The target is a bacterial RNA-binding S4 domain-containing protein.

Target sequence: MIELQQFLKIVLNVSGGEAKHIIQEGLVYVNGVVETHRSRKLALEDEVEVNLEEVAGQKYRVSDFIEAQ

Starting nanobody binder, numbered sequentially along the chain: QVQLVESGGALVQPGGSLRLSCAASGFTFGITYMRWYRQAPGKEREWVAGIFSRRSFRSYEDSVEGRFTISRDDARNTVYLQMNSLKPEDTAVYYCAALVRIRPPYQDTYWGQGTQVTVSS

Computed backbone of the complex, before any changes:
């Protein structure tokens, strides 16, 4: 299972430090609920959304980027 | 075509100050996350600072916080890095970077060619 910080590095193409700050500022939603813990483990059916103008309206389904094991 | 051109790199003494500029074109600057990275000889490129399209949200790598300030001028499509209290370990090539949304759901990072900052007595 991938952690939220690592997932954001992939889908936003940012560093770990950048992903940490985005998460800790309360800008990230998992299944519509704000998540501030960067180590949150994601299931394949989870959807991630980021409250930033740069990616406004984009939902990231985990299974679209991460293959099942 | 995305273009990023850094300028302002120079040789400065420890404790000195320097302001870098990055002129941008080829994308919608006002909605774009802008970043500074740096790469010292023999090291990996590392993130230094970022400024989101929301000007109130700026972030810094721990070793530069309090000394460096990132800012943006949307009218001039330019991002700045004000570097104060410079130290020899700040010596690096500094790169401007933009996170550009070219193909939803995908984004890509575009880089400038870099500007050399050397802090030496």

All structures and binding outcomes here are computed predictions, with no affinity measurements behind them.

## Mutant 1: Phe57 to Gly

Binder Phe57, in CDR2, rests against target Glu25 and Leu27. The predicted call for swapping it to Gly is reduced binding. No reliable pose emerges, but glycine has no side chain to cover Leu27 and may also loosen the loop.

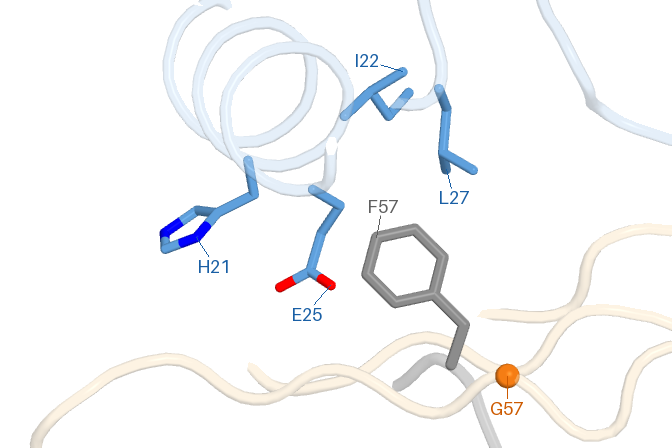
Phe57 to Gly beside target Glu25 and Leu27, with the old side chain gray, the new residue orange and target residues blue. The close-ups each come from a single predicted structure, whose polar contacts are dashed; the text follows the consensus of the predictions, so the two can differ.

## Mutant 2: Phe57 to Arg, Pro105 to Tyr, Gln107 to Asn

Besides Phe57, this changes two CDR3 residues: Pro105 lies against target Gln58 and Phe65, while Gln107 touches target Val55 and hydrogen bonds to Tyr60 and the Val11 backbone. With these substitutions, predicted binding weakens. The pose is uncertain, and the loss cannot be pinned on any one change.

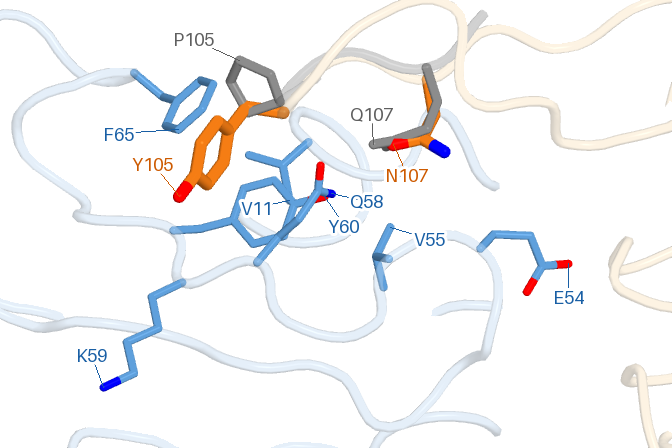
Gln107 to Asn and Pro105 to Tyr near target Val11, Gln58, Tyr60 and Phe65.

## Mutant 3: Tyr33 to Ile

Tyr33 in CDR1 hydrogen bonds to target Glu18 and lies against both Glu18 and Glu54. The modelled Ile variant binds less tightly than the baseline. Its contacts are unresolved, though losing the hydroxyl that serves Glu18 is a plausible cause.

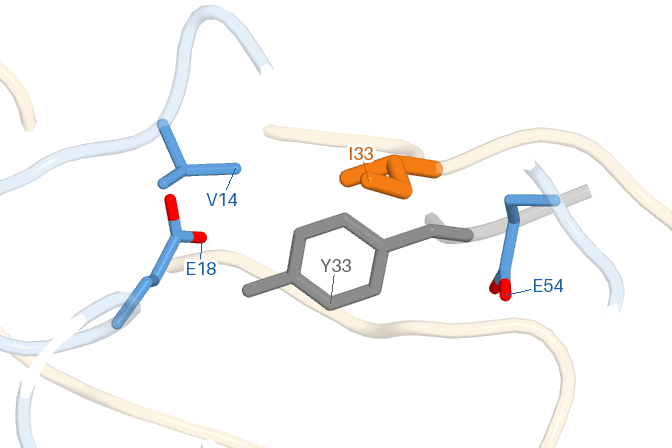
Tyr33 to Ile with target Val14, Glu18 and Glu54.

## Mutant 4: Thr32 to Ile

Thr32 in CDR1 only grazes target Glu54. After the change to Ile, the binder is expected to show a loss in affinity relative to the baseline. There is no dependable pose, and so faint a starting contact does not explain the result.

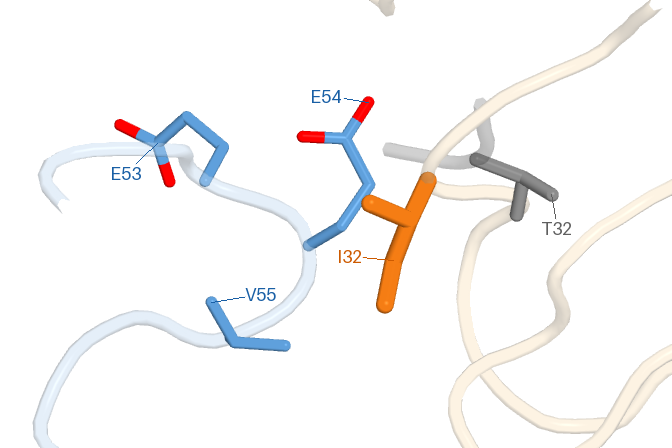
Thr32 to Ile, overlaid on the baseline pose, near target Glu53, Glu54 and Val55.

## Mutant 5: Phe52 to Trp, Thr109 to Asn

Phe52 in CDR2 sits on target Ile22 and Leu52, and Thr109 in CDR3 hydrogen bonds to the side chain and backbone of target Asn13. Predicted binding under this pair is improved, and both substitutions carry forward.

Trp52 keeps the hydrophobic contacts and also reaches target Glu54, while Asn109 preserves the bonds to Asn13. Elsewhere, binder Gln107 gains a backbone bond to Asn13, although binder Trp47, Arg101 and Gln107 give up other hydrogen bonds. The larger ring may fill the site better, but neither change is tested alone.

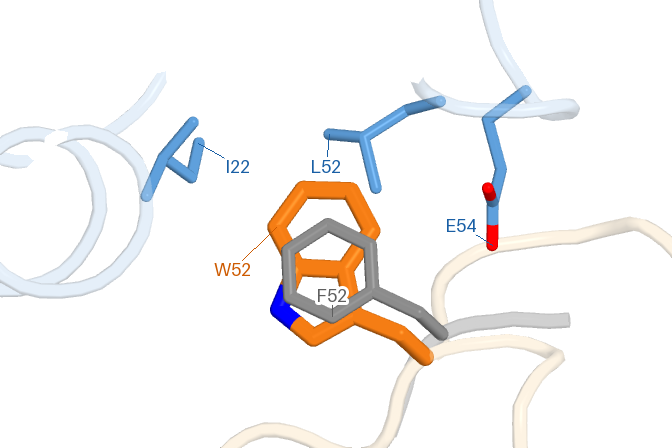
Phe52 to Trp with target Ile22, Leu52 and Glu54.

## Mutant 6: Phe29 to Ser, Thr32 to Phe, Ser53 to Val

Binder Phe29 has no stable target contact, Thr32 brushes target Glu54, and Ser53 bonds to that glutamate through both backbone and side chain. This variant is predicted to lose affinity. No clear pose results, so the missing Ser53 hydroxyl is only one suspect.

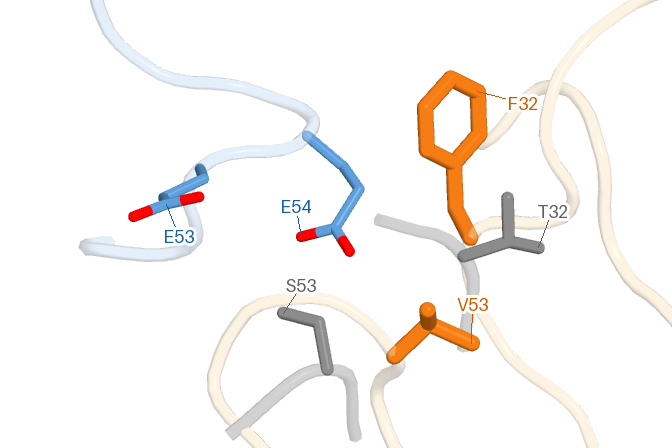
Ser53 to Val and Thr32 to Phe near target Glu53 and Glu54.

## Mutant 7: Thr32 to Asp, Tyr106 to Leu

Binder Thr32 sits at the edge of target Glu54, and Tyr106 in CDR3 leans on target Phe65. The computed verdict is that the pair reduces binding. The geometry is uncertain, but Asp could repel Glu54, and Leu gives up an aromatic contact.

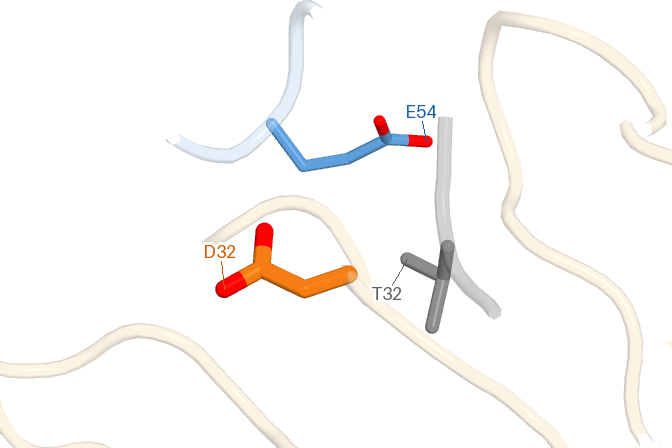
Thr32 to Asp beside target Glu54.

## Mutant 8: Thr32 to Phe

Here Phe alone replaces binder Thr32, with its marginal contact to target Glu54. Modelled binding weakens, and no pose is trustworthy. Since Ile also loses on its own, the loop may prefer a small polar residue here, though the contacts cannot show why.

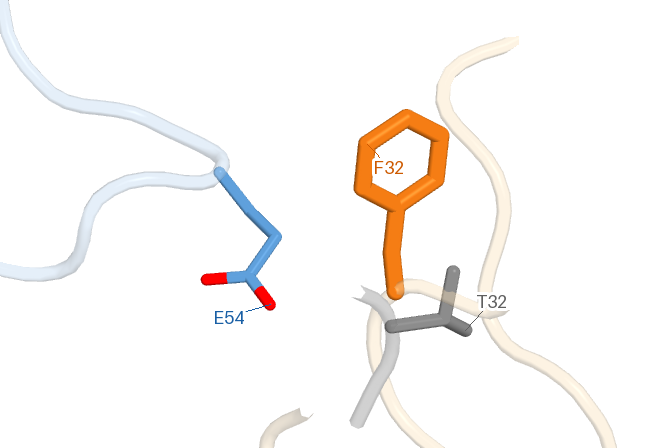
Thr32 to Phe beside target Glu54.

## Mutant 9: Tyr33 to Arg

This puts a positive charge where binder Tyr33 meets target Glu18 and Glu54. The variant is predicted to bind far less tightly than the baseline, and has no settled pose. Complementary charge apparently cannot replace the flat ring and its well-placed hydroxyl.

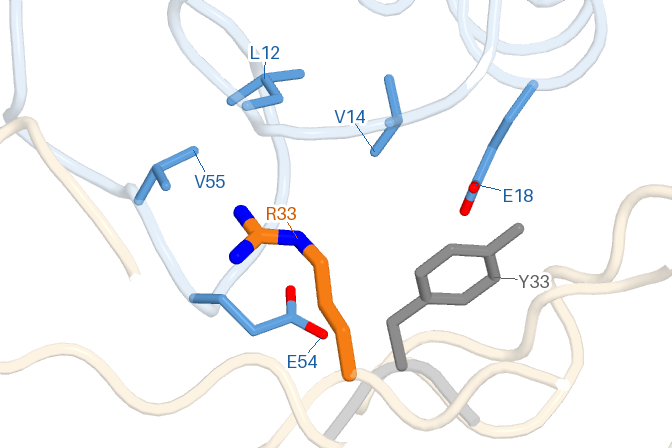
Tyr33 to Arg among target Leu12, Val14, Glu18 and Glu54.

## Mutant 10: Arg101 to Tyr

In the current baseline, Arg101 in CDR3 only skims target Glu54, Val55, Ala56 and Gln58. After the change to Tyr, the binder shows a predicted gain in affinity and becomes the baseline.

Tyr101 hydrogen bonds to the target Leu12 backbone and nestles against Leu12, Glu54 and Val55, while binder Pro104 settles onto target Gln58 and Tyr60. This firmer packing probably outweighs the losses, which include bonds from binder Arg35 and Gln107 to target Asn13.

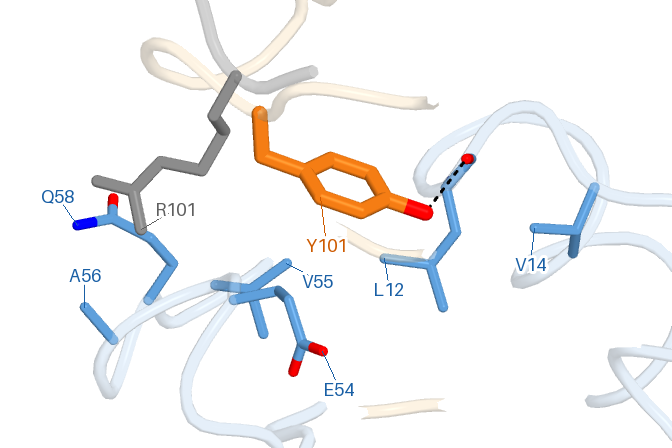
Arg101 to Tyr among target Leu12, Glu54, Val55 and Gln58.

## Mutant 11: Tyr33 to Asp, Arg54 to Gln

Binder Tyr33 still bonds to target Glu18, and Arg54 in CDR2 lies against target Leu27 and Asn51. Predicted binding under these substitutions is severely impaired. With no reliable pose, the likeliest reading is that losing the ring and placing an acid beside Glu18 is costly, though Gln54 may contribute.

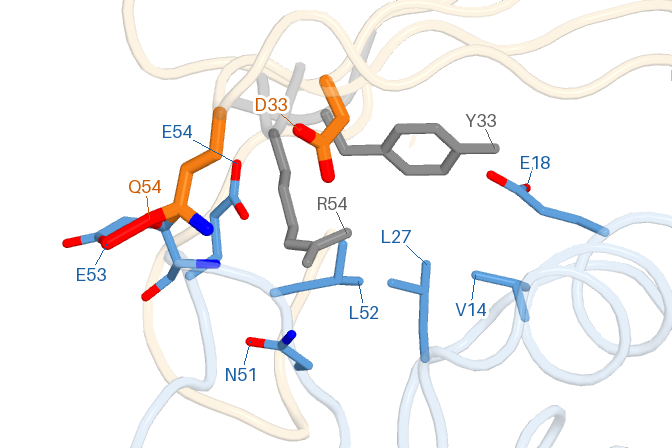
Arg54 to Gln and Tyr33 to Asp with target Glu18, Leu27, Asn51 and Glu54.

## Mutant 12: Ser53 to Val, Gln107 to Asn

Binder Ser53 hydrogen bonds to target Glu53 and Glu54, and binder Gln107 to the target Val11 backbone. This variant is expected to lose affinity.

Asn107 still reaches Val11. Val53 keeps its backbone bond and touches Glu54, but cannot make serine's side-chain bonds. That loss is a reasonable explanation, although binder Pro104 also leaves target Gln58.

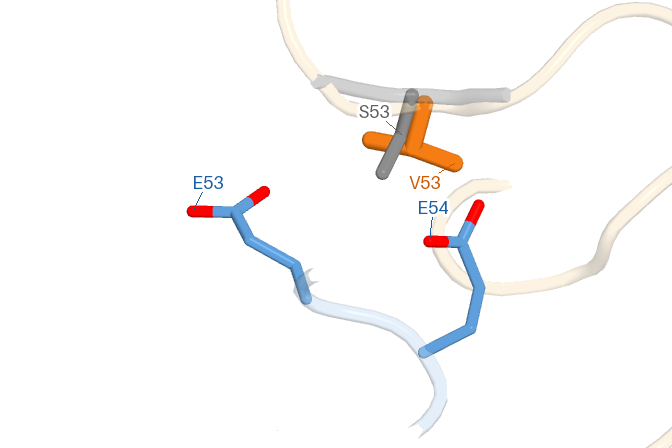
Ser53 to Val beside target Glu53 and Glu54.

## Mutant 13: Thr32 to Ile, Tyr101 to Phe, Pro104 to Val

Binder Thr32 grazes target Glu54, Tyr101 bonds to the target Leu12 backbone, and Pro104 rests on target Gln58 and Tyr60. The predicted call is sharply reduced binding, with no clear pose. Ile32 was already unfavorable alone, and removing the tyrosine hydroxyl and proline's rigidity may add to the cost.

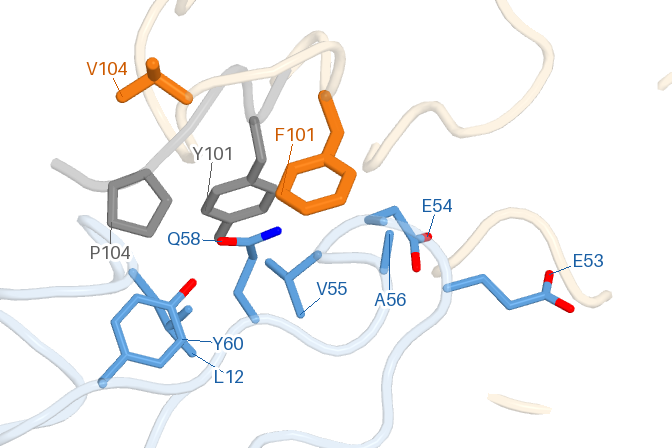
Tyr101 to Phe and Pro104 to Val, overlaid on the baseline pose, with target Leu12, Gln58 and Tyr60.

## Mutant 14: Pro105 to Tyr

Binder Pro105 now makes only glancing contact with target Phe65. With Tyr in its place, predicted binding improves, and the substitution is kept.

Tyr105 spreads across target Gln58, Lys59, Tyr60 and Phe65. Its backbone bonds to Gln58 and its hydroxyl to the Lys59 backbone, so it seems to use a surface that proline left open. Mutant 2 also carried Tyr105, which suggests that its loss came from the accompanying substitutions or the earlier background.

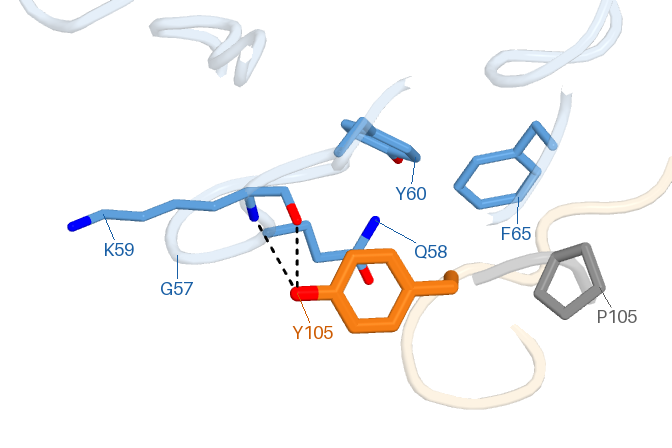
Pro105 to Tyr with target Gln58, Lys59, Tyr60 and Phe65.

## Mutant 15: Ile31 to Lys, Tyr33 to Arg, Asn109 to Thr

Binder Ile31 brushes target Glu53 and Glu54, Tyr33 bonds to target Glu18, and Asn109 holds target Asn13. The modelled variant binds much less tightly than the baseline.

Lys31 stays peripheral, Arg33 trades Glu18 for the target Leu12 backbone, and Thr109 loses hold of Asn13. Binder Tyr37 also drops its bond to Glu18, and binder Trp47 leaves target Gly17 and His21. Arg33 is the main suspect, since it was very costly alone, whereas Thr109 bonded to Asn13 in the starting design.

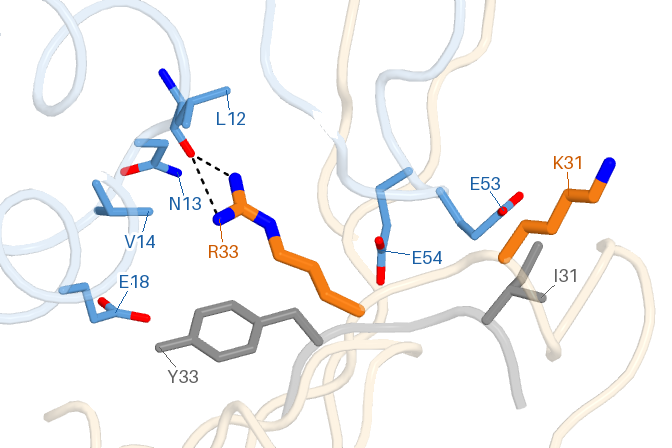
Tyr33 to Arg and Ile31 to Lys with target Leu12, Glu18, Glu53 and Glu54.

## Mutant 16: Arg55 to Ser, Tyr101 to Arg, Asp108 to Tyr

Binder Arg55 has no lasting target contact, Tyr101 by now only skims target Glu54 and Gln58, and Asp108 grazes target Asn13. After these substitutions, the binder shows a computed gain in affinity over the baseline, and all three carry forward.

The restored Arg101 lies against Gln58 and hydrogen bonds to it, while Ser55 stays clear of the target and Tyr108 remains marginal. The best residue at 101 may depend on the surrounding loop, which now contains Tyr105, but no single change can be credited.

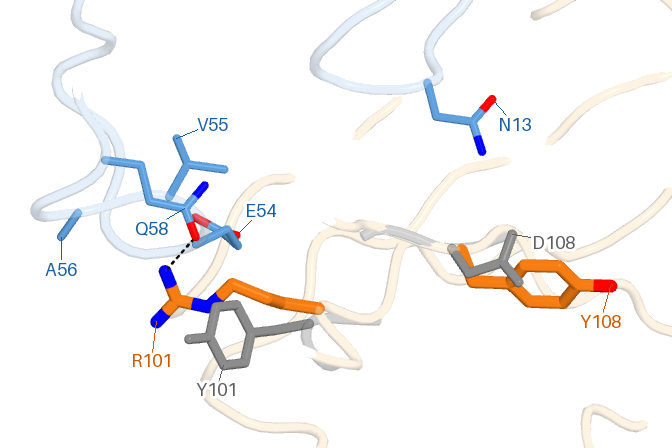
Tyr101 to Arg and Asp108 to Tyr with target Asn13, Glu54 and Gln58.

## Mutant 17: Phe57 to Gly, Leu99 to Ile, Pro104 to Phe

Binder Phe57 covers target Ile22, Glu25 and Leu27. In CDR3, Leu99 rests on target Asn13 and Pro104 just reaches target Gln58. This variant is predicted to lose a great deal of affinity. Its pose is unresolved, but Gly57 already hurt alone, and the CDR3 changes may compound that.

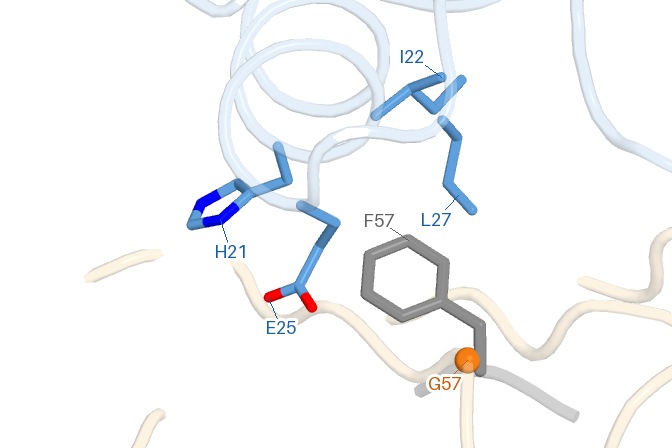
Phe57 to Gly near target Ile22, Glu25 and Leu27.

## Mutant 18: Arg54 to Gly, Ser56 to Thr, Leu99 to Tyr

Binder Arg54 and Ser56 have no consistent target contact in this baseline, while Leu99 sits against target Asn13. The computed call is that the combination reduces binding.

Gly54 and Thr56 stay off the target. Tyr99 touches target Leu12, Val14 and Glu54 and bonds to the Leu12 backbone, but binder Gln107 loses its bond to target Val11. The bulky ring may displace CDR3, or glycine may loosen CDR2. The new contacts alone would not suggest a loss.

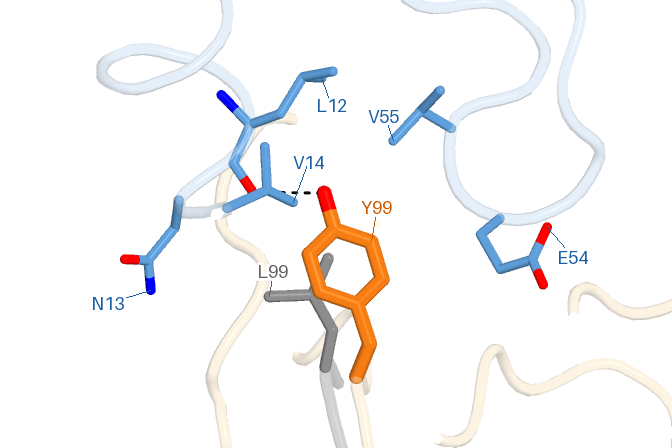
Leu99 to Tyr among target Leu12, Asn13, Val14 and Glu54.

## Mutant 19: Ile31 to Val, Ser53 to Asp, Asn109 to Asp

Binder Ile31 skims target Glu53 and Glu54, Ser53 bonds to that same Glu54, and Asn109 bonds to target Asn13. Predicted binding under this set is strongly impaired.

Val31 falls out of contact, Asp53 retains only its backbone bond, and Asp109 keeps the Asn13 side chain but loses its backbone. Binder Tyr33 also lets go of Glu54. Repulsion between Asp53 and the target glutamates is plausible, though it is not tested alone.

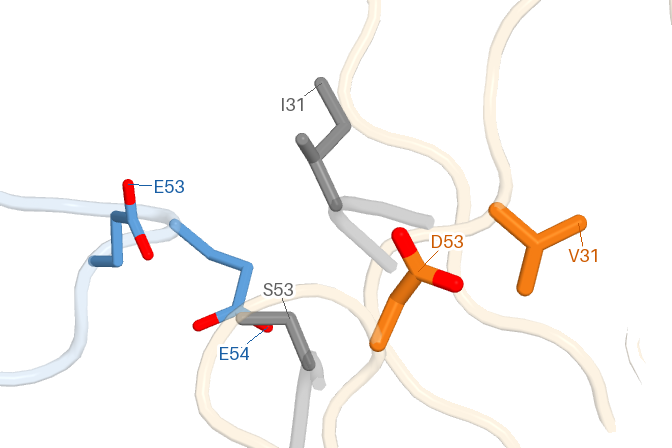
Ser53 to Asp and Ile31 to Val beside target Glu53 and Glu54.

## What the predictions favor

The best design is mutant 16, predicted to bind far better than the start. It carries Phe52 to Trp, Arg55 to Ser, Pro105 to Tyr, Asp108 to Tyr and Thr109 to Asn, with position 101 back at its original Arg.

Final sequence: QVQLVESGGALVQPGGSLRLSCAASGFTFGITYMRWYRQAPGKEREWVAGIWSRSSFRSYEDSVEGRFTISRDDARNTVYLQMNSLKPEDTAVYYCAALVRIRPYYQYNYWGQGTQVTVSS

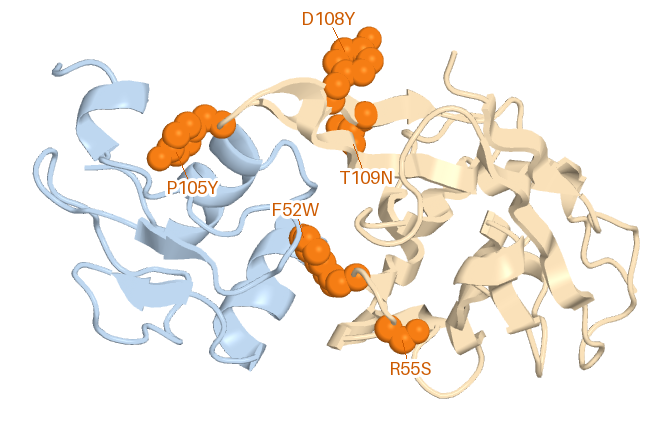
The final complex, with the target pale blue, the binder pale orange and side chains that differ from the start as orange spheres.

In this confidently modelled interface, target Glu18 is held by hydrogen bonds from binder Tyr33 and Tyr37 and a salt bridge from Arg35. Binder Trp47 lies along the same helix, and binder Asp62 pairs with target Lys20. The predictions favor keeping Tyr33 over Ile, Arg or Asp, and having aromatic side chains at binder 52 and 57 to cover target Ile22, Leu27 and Leu52.

In CDR3, they favor Tyr105 across target Gln58 to Tyr60 and Phe65, along with neutral hydrogen-bond donors, Gln107 and Asn109, facing target Val11 and Asn13. Binder position 101 can suit Tyr or Arg, apparently depending on its neighbors.

Near target Glu53 and Glu54, the predictions favor the binder's small hydroxyl residues, Thr32 and Ser53, over hydrophobic or acidic replacements. They also argue against stripping the ring from position 57, or trading Tyr33 for a positive charge just because the facing surface is acidic.